The target is a UBN2 domain-containing protein from Mesangiospermae.

Target sequence: MFNGLNFSDWCEQIQFHLGVMGLDLSLRVEKLATITDTSNDDEKNIHDAWEKSNRLSLMFMRMSVANNIKFALPHTESAKKFMKFVGERSQTTDKSLAGTLMATLTTMKFDGM

Starting minibinder sequence: SSSSSSEEEIEILRKLFRLLVKSQEKEQIEAVREHGGDDNADEIIEQIKITFQRTQDRFSKQIEKLAKDQ

The two are predicted to dock like this:
């Protein structure tokens, strides 16, 4: 579960489990061009695999993030962008935590603690 | 967009969360064995197992809700 302080570990766990299930394509490559009537079978298969990876990866990640963090994230239909937004939130949480610790230490010093 | 594929995808999500939860449980148990004294390690490990079983149950319910929304 992502709690705002462990993005690298969370990201590694997500990518490991998706890779084991063969679902990490949408995290490794960008979305492919839209399928047309001239697309061959290989292009159609890769497109379908990418869309499946993107849909399932996004569901998996959304459910693995704490609700208070998930609610604060921008909406996206891209698993790669969702993972990016979680990382950006982790940096913001780290700054907020550091500021809270400084305020706490200053207050304890002032109060004689 | 086919609704027939959604049951397969729900089962894939169940497998992903089962693996994730078990991996996290193992990691916490190993941390207790490395850093805890032996006096309370077994009790702490049992509480970890109970907590992760509850987590697995919550994920299963959430996945079931997704299946109904499909």
């Amino acid at each position: 579960m992502f709690n705002g302080l462990n993005f690298s570990d969370w990201c590694e766990q997500i990518q490991f489990h998706l890779g084991v299930m063969g679902l990490d394509l949408s995290l490794r490559v960008e979305k492919l061009a839209t399928i047309t009537d001239t697309s061959n079978d290989d292009e159609k298969n890769i497109h379908d695999a990418w869309e499946k990876s993107n849909r399932l990866s996004l569901m998996f990640m959304r459910m693995s993030v704490a609700n208070n963090i998930k609610f604060a994230l921008p909406h996206t239909e891209s698993a790669k962008k969702f993972m990016k937004f979680v990382g950006e939130r982790s940096q913001t949480t780290d700054k907020s935590l550091a500021g809270t610790l400084m305020a706490t230490l200053t207050t304890m010093k002032f109060d004689g603690m | 967009s086919s609704s027939s594929s959604s049951e397969e995808e729900i089962e894939i999500l169940r497998k992903l969360f089962r693996l994730l939860v078990k991996s996290q449980e193992k990691e916490q148990i190993e941390a207790v064995r490395e850093h805890g004294g032996d006096d309370n390690a077994d009790e702490i490990i049992e509480q970890i197992k109970i907590t992760f079983q509850r987590t697995q149950d919550r994920f299963s319910k959430q996945i079931e809700k997704l299946a109904k929304d499909q």

All structures here were computed rather than measured, so read every effect on binding as a prediction.

## Step 1: L19M and L20A

Together, these swaps in the binder's first helix were predicted to strengthen binding. The starting design could not be placed reliably on the target, but the variant could. Its Met19 lay against target His17 and Val20, and its Ala20 against His17 and Phe60. Flexible methionine and compact alanine may have eased the helix onto this largely nonpolar surface, though their contributions could not be separated. This became the best design so far.

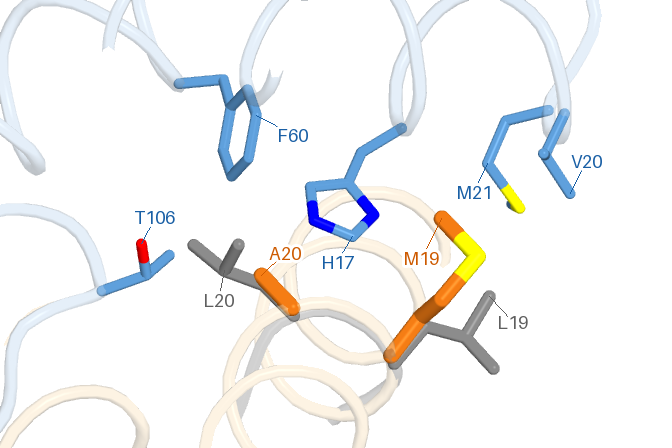
L19M and L20A near target His17, Val20 and Phe60, with the old binder laid onto the new pose, old side chains in gray, new ones in orange and target residues in blue. Throughout, dashed lines are the polar contacts of just the one model drawn; a bond that most other predictions lack is treated as absent in the text.

## Step 2: A20S, Q47I and I48F

These swaps were expected to reduce affinity sharply, and were dropped. The binder no longer had a dependable position. Ala20 had touched target His17 and Phe60, where a serine hydroxyl might be poorly satisfied. Binder Gln47 had only grazed target Met113 and Ile48 had no lasting target contact, but changing them could have disturbed the binder's own fold.

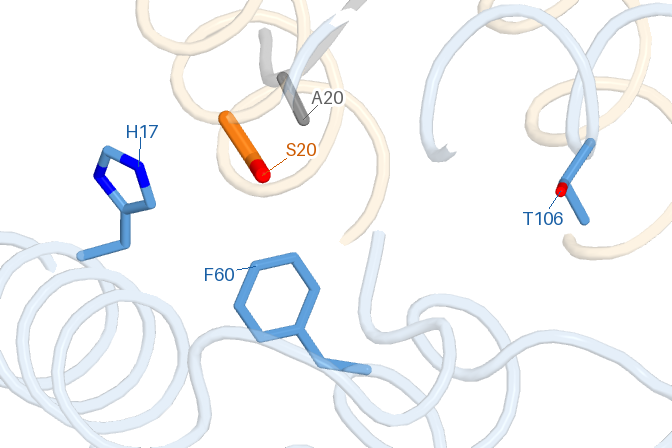
A20S beside target His17, Phe60 and Thr106.

## Step 3: F59G

F59G was predicted to destabilize the complex and was not kept. Phe59, in the binder's second helix, had rested against target Met63 and Met108, and with glycine the binding arrangement became uncertain. Glycine removed a broad nonpolar surface and also tends to loosen helices, so either effect could have been responsible.

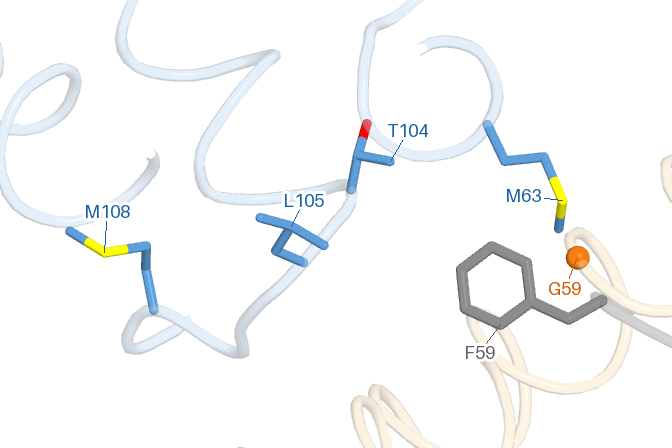
F59G near target Met63, Leu105 and Met108.

## Step 4: E8D, E9Q and L66F

With these swaps, predicted binding weakened greatly, and the variant, which lacked a reliable placement, was discarded. Binder Glu8 had formed a salt bridge with target Lys52, while Glu9 had paired with Arg55 and leaned on Leu56. Shortening one acid and neutralizing the other plausibly undermined these charge pairs. Binder Leu66 had only brushed target Met63, although a bulkier ring there could also have contributed.

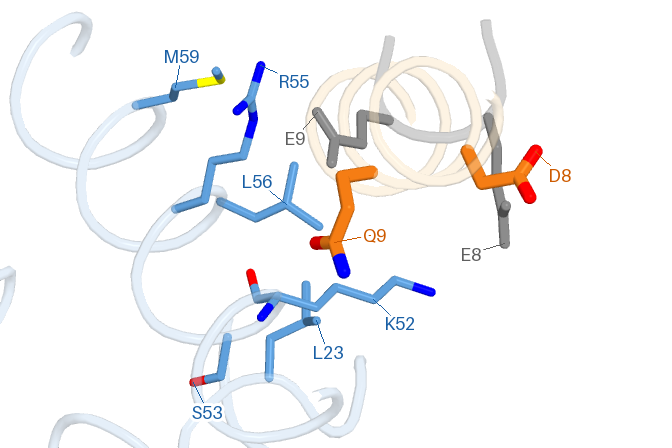
E8D and E9Q near target Lys52, Arg55 and Leu56, with the variant laid onto the earlier design's pose.

## Step 5: F59Y

F59Y was expected to enhance affinity, and it joined the best design so far. Binder Tyr59 kept the contact with target Met63 but not the one with Met108. The binder also shifted, and its Gln24 left target Thr106. Tyrosine preserved the aromatic ring while adding a hydroxyl, but the contacts did not explain the gain.

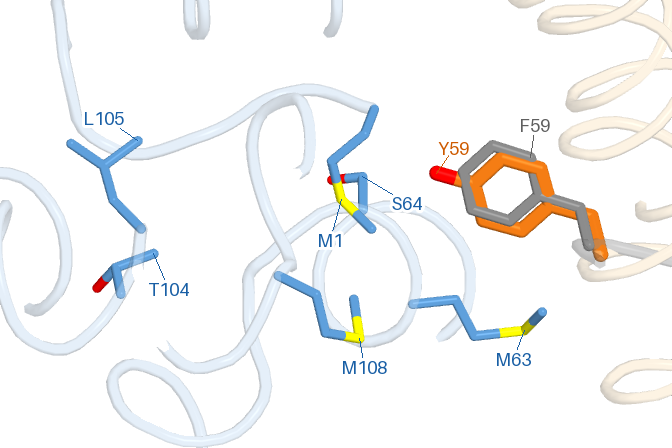
F59Y near target Met63, Ser64 and Met108.

## Step 6: I63V

Trimming binder Ile63 to valine was predicted to weaken binding. Isoleucine had sat firmly against target Met63, whereas valine, one carbon smaller, scarcely reached it. That extra reach probably mattered for close nonpolar packing, and Ile63 was retained.

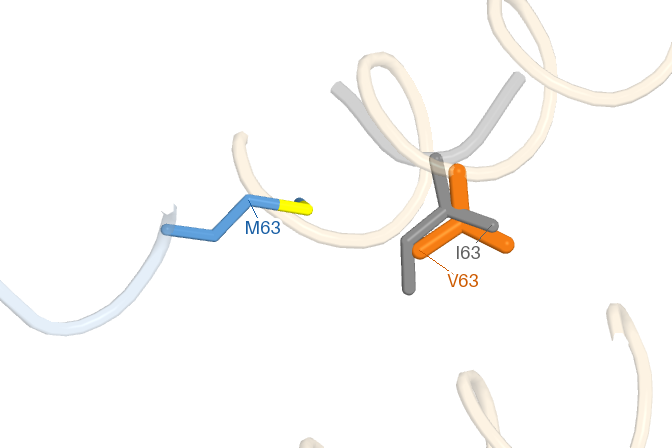
I63V beside target Met63.

## Step 7: S23T

S23T left the expected affinity essentially unchanged. Binder Ser23 had only skimmed target His17, and threonine, with its extra methyl group, made fuller contact. A closer fit did not by itself amount to a better design, so the swap was not adopted at this step.

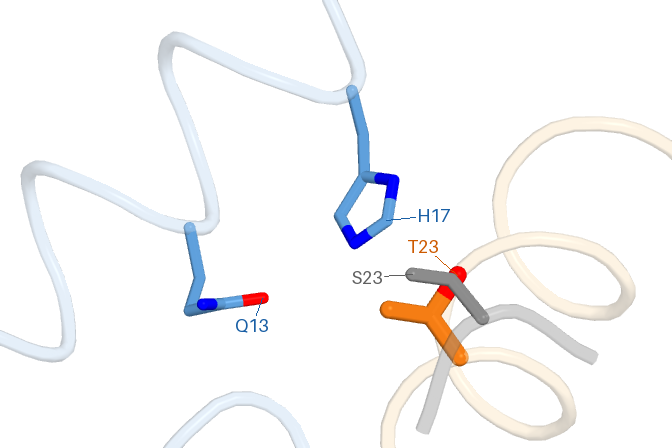
S23T near target Gln13 and His17.

## Step 8: L16Y

A large predicted destabilization of the complex followed L16Y. Binder Leu16 had nestled among target His17, Leu18, Met21, Leu23 and Phe60, and with tyrosine no convincing arrangement remained. This mostly hydrophobic pocket apparently suited leucine's branched shape better than a long, rigid ring with a polar tip. Leu16 stayed.

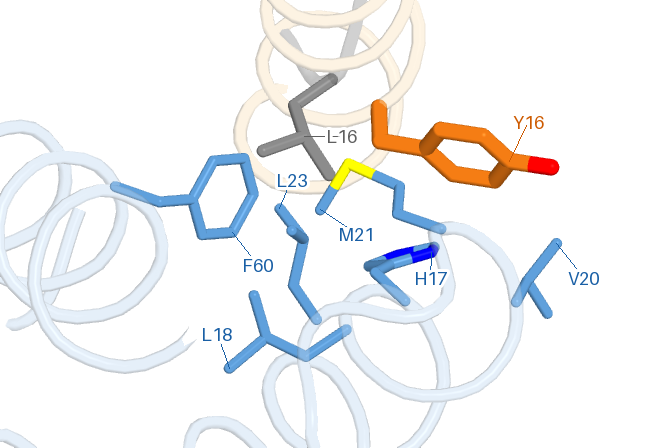
L16Y among target His17, Leu18, Met21, Leu23 and Phe60.

## Step 9: E9D, S23T and E27R

This combination was predicted to stabilize the complex, and all its swaps entered the best design so far. The binder shifted, and its Asp9 preserved both the salt bridge to target Arg55 and the contact with Leu56. Thr23 again met target His17. Binder Glu27 had hardly touched target Gln13, whereas Arg27 formed a salt bridge with the target's Asp9. That new charge pair was a plausible source of the gain, since S23T alone had been neutral, but E27R was not tested alone.

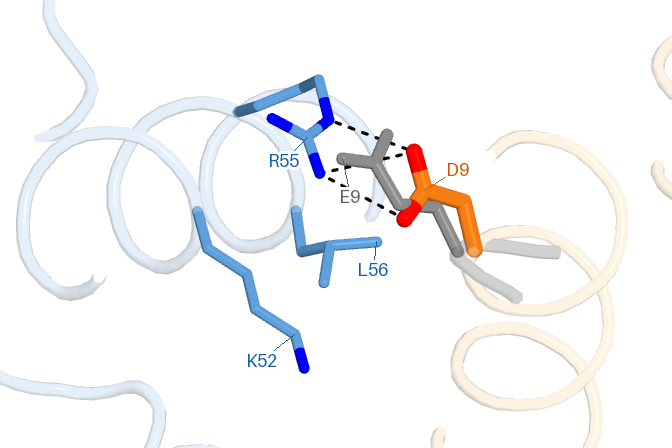
E9D near target Lys52, Arg55 and Leu56.

## Step 10: E8Q, L13F and T23S

Expected affinity fell steeply with these swaps, and they were rejected. No trustworthy placement survived. E8Q removed the charge that had paired with target Lys52, and L13F put a larger ring where leucine had fitted against target Met59 and Phe60. Both were likelier causes than T23S, since serine and threonine had performed alike beside target His17 in step 7.

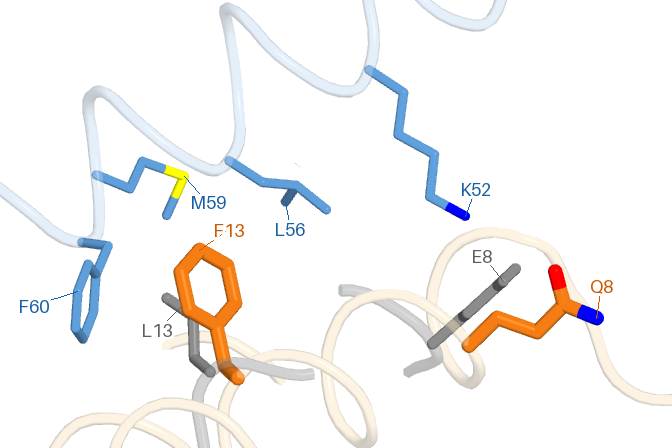
L13F and E8Q near target Lys52, Leu56, Met59 and Phe60.

## Step 11: A20L and Q62Y

This pair was predicted to weaken binding and was set aside. Binder Leu20 kept alanine's contacts with target His17 and Phe60 and also reached Leu105, while Tyr62 touched target Met63 as Gln62 had. The binder moved, perhaps to accommodate the added bulk, but the contacts neither explained the loss nor showed which swap caused it.

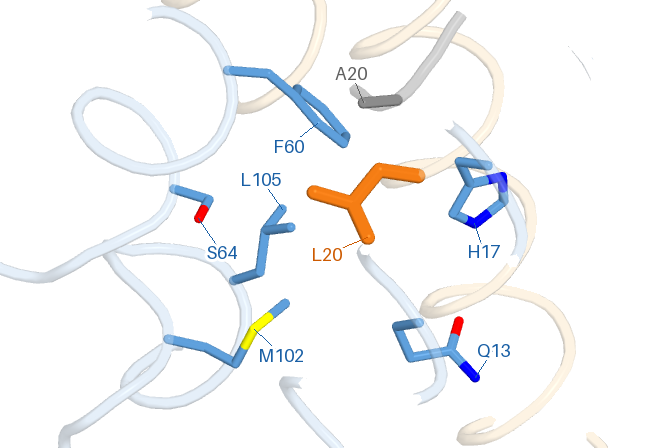
A20L near target His17, Phe60 and Leu105.

## Step 12: A20Y, T23S and Y59F

These swaps were expected to reduce affinity, so the best design so far stood. Binder Tyr20 met the same target residues as alanine, His17 and Phe60, and Phe59 still touched target Met63. Ser23 only grazed target Gln13 and His17, where threonine had rested on His17. Undoing the favorable swap of step 5 may have contributed, so the tyrosine at position 20 could not be singled out.

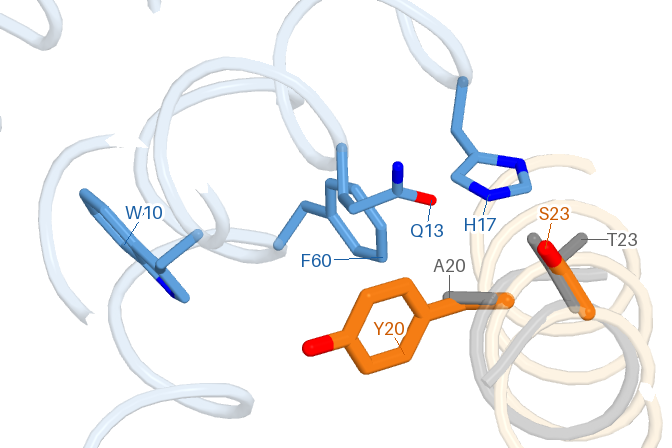
A20Y and T23S near target Gln13, His17 and Phe60.

## Step 13: Q28I, N40F and Y59F

The complex was predicted to be strongly destabilized by this set, which left the binder's position unresolved and was abandoned. Binder Gln28 and Asn40 had made no consistent target contact, and Tyr59 had touched target Met63. Phe59 had allowed a defined complex before, so the new hydrophobic residues may have done harm indirectly, perhaps through the binder's fold.

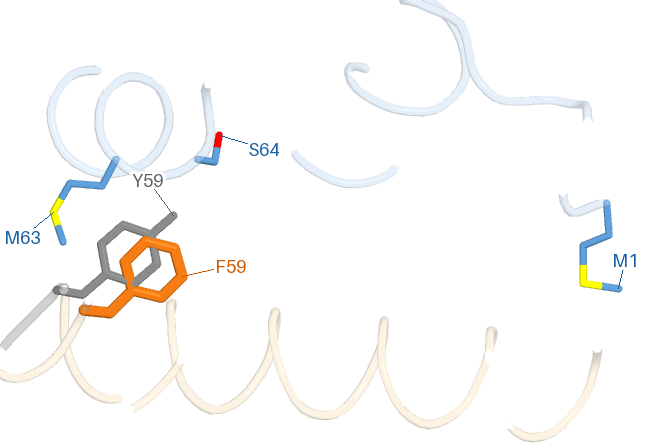
Y59F near target Met1, Met63 and Ser64.

## Step 14: L16F, F17Y and I63L

Predicted binding was far weaker after these swaps, and none was kept. Binder Leu16 had filled the pocket lined by target His17, Leu18, Met21 and Phe60. Phe17 had lain against target Phe60, Met63 and Ser64, and Ile63 against Met63. Each swap altered the shape or polarity of a packed side chain, and together they left no clear binding mode. L16F echoed the aromatic swap of step 8, though it was not isolated here.

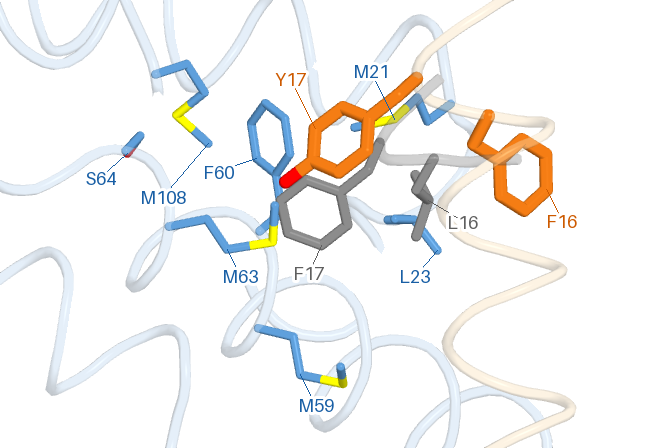
L16F and F17Y near target Met21, Phe60, Met63 and Ser64.

## Step 15: L16N and V32Y

These swaps were expected to reduce affinity greatly. The variant could not be placed with confidence and was dropped. Asparagine is close to leucine in size, but its polar amide probably suited the pocket around target Leu18, Met21 and Phe60 poorly. Binder Val32 had touched target Phe110, so the much larger tyrosine may have added to the loss.

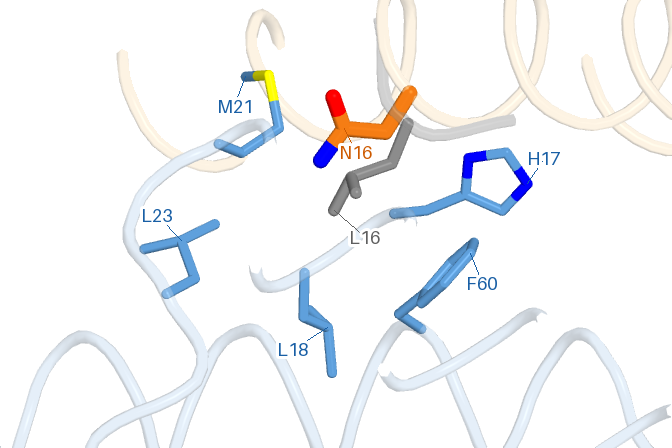
L16N near target His17, Leu18, Met21 and Phe60, with the variant laid onto the earlier design's pose.

## Step 16: L16H, D38Q and Y59I

This set was predicted to weaken binding severely, leaving no well-defined complex, and it was not carried forward. Histidine brought a polar ring to the pocket that binder Leu16 had occupied, while Y59I removed the aromatic ring beside target Met63. Asp38, in the binder's loop, had no persistent target contact. The result fitted a preference for leucine at position 16, without proving that L16H was the cause.

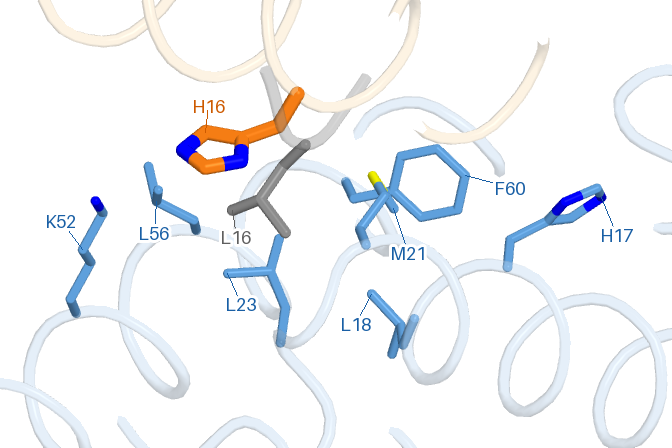
L16H among target His17, Leu18, Met21 and Phe60.

## Step 17: D38P and R58G

The predicted stability of the complex hardly changed with this pair. Neither the binder's loop position 38 nor its second-helix position 58 held a steady target contact before or after, which may explain the tolerance even though the binder shifted. The best design so far was unchanged.

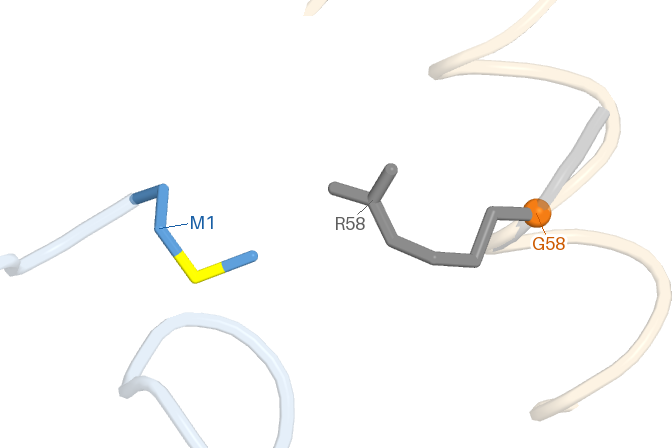
R58G with target Met1.

## Step 18: S5R, A20L and Q28E

These swaps were expected to enhance affinity and were all kept. Binder Leu20 touched target His17 and Phe60, as alanine had. Position 28 still had no regular target contact, and Arg5, unlike the serine before it, came near target Arg55, a pairing of like charges that would normally repel. Elsewhere, binder Ile12 gained contact with target Met21, while Met19 lost His17.

Subtly improved packing may have helped, but the contacts gave no clear explanation. A20L had also been part of the weaker variant in step 11, so its own effect remained unsettled.

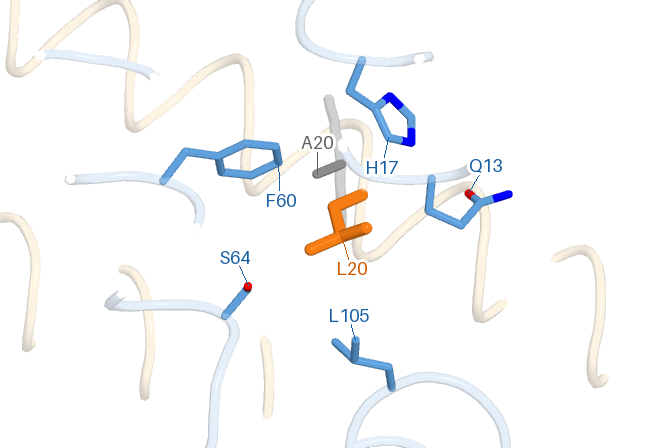
A20L near target His17, Phe60 and Leu105.

## What this target wants from a binder

The design from step 18 was the best overall, with a confidently modeled interface and far stronger predicted binding than the start. It carried S5R, E9D, L19M, S23T, E27R, Q28E and F59Y, while position 20 had returned to its original leucine.

Final sequence: SSSSRSEEDIEILRKLFRMLVKTQEKREIEAVREHGGDDNADEIIEQIKITFQRTQDRYSKQIEKLAKDQ

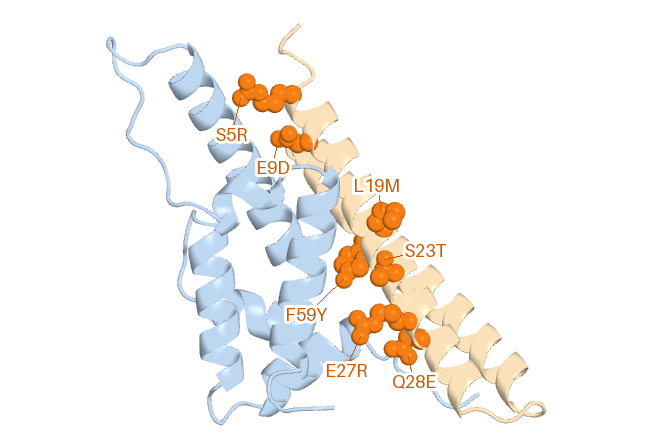
The final complex, with the target in pale blue, the binder in pale orange and side chains that differ from the start as orange spheres.

The predictions favored a hydrophobic face on the binder's first helix. Leucine at position 16, against target His17, Leu18, Met21 and Phe60, was the clearest preference, as every variant replacing it fared far worse. Around it, binder Ile12, Leu13 and Phe17 covered target Met21, Leu56, Met59, Phe60 and Met63. Position 20 accepted alanine or leucine against target His17 and Phe60, depending on the accompanying swaps.

Complementary charges flanked that face. The favored design paired binder Glu8 with target Lys52, an acid at position 9 with target Arg55, and Arg27 with target Asp9, while binder Gln24 hydrogen-bonded to target Gln13. These preferences were less certain, because the charged positions were only changed in groups.

On the second helix, binder Gln62 and Ile63 met target Met63, and isoleucine was preferred to valine at position 63. Tyrosine was favored over phenylalanine at position 59, although it was not among the final design's contacts.

The predictions argued against aromatic or polar residues at binder position 16, glycine at 59 and a shorter side chain at 63. More tentatively, they discouraged neutralizing the acids at 8 and 9 or adding hydrophobic bulk where the binder did not touch the target.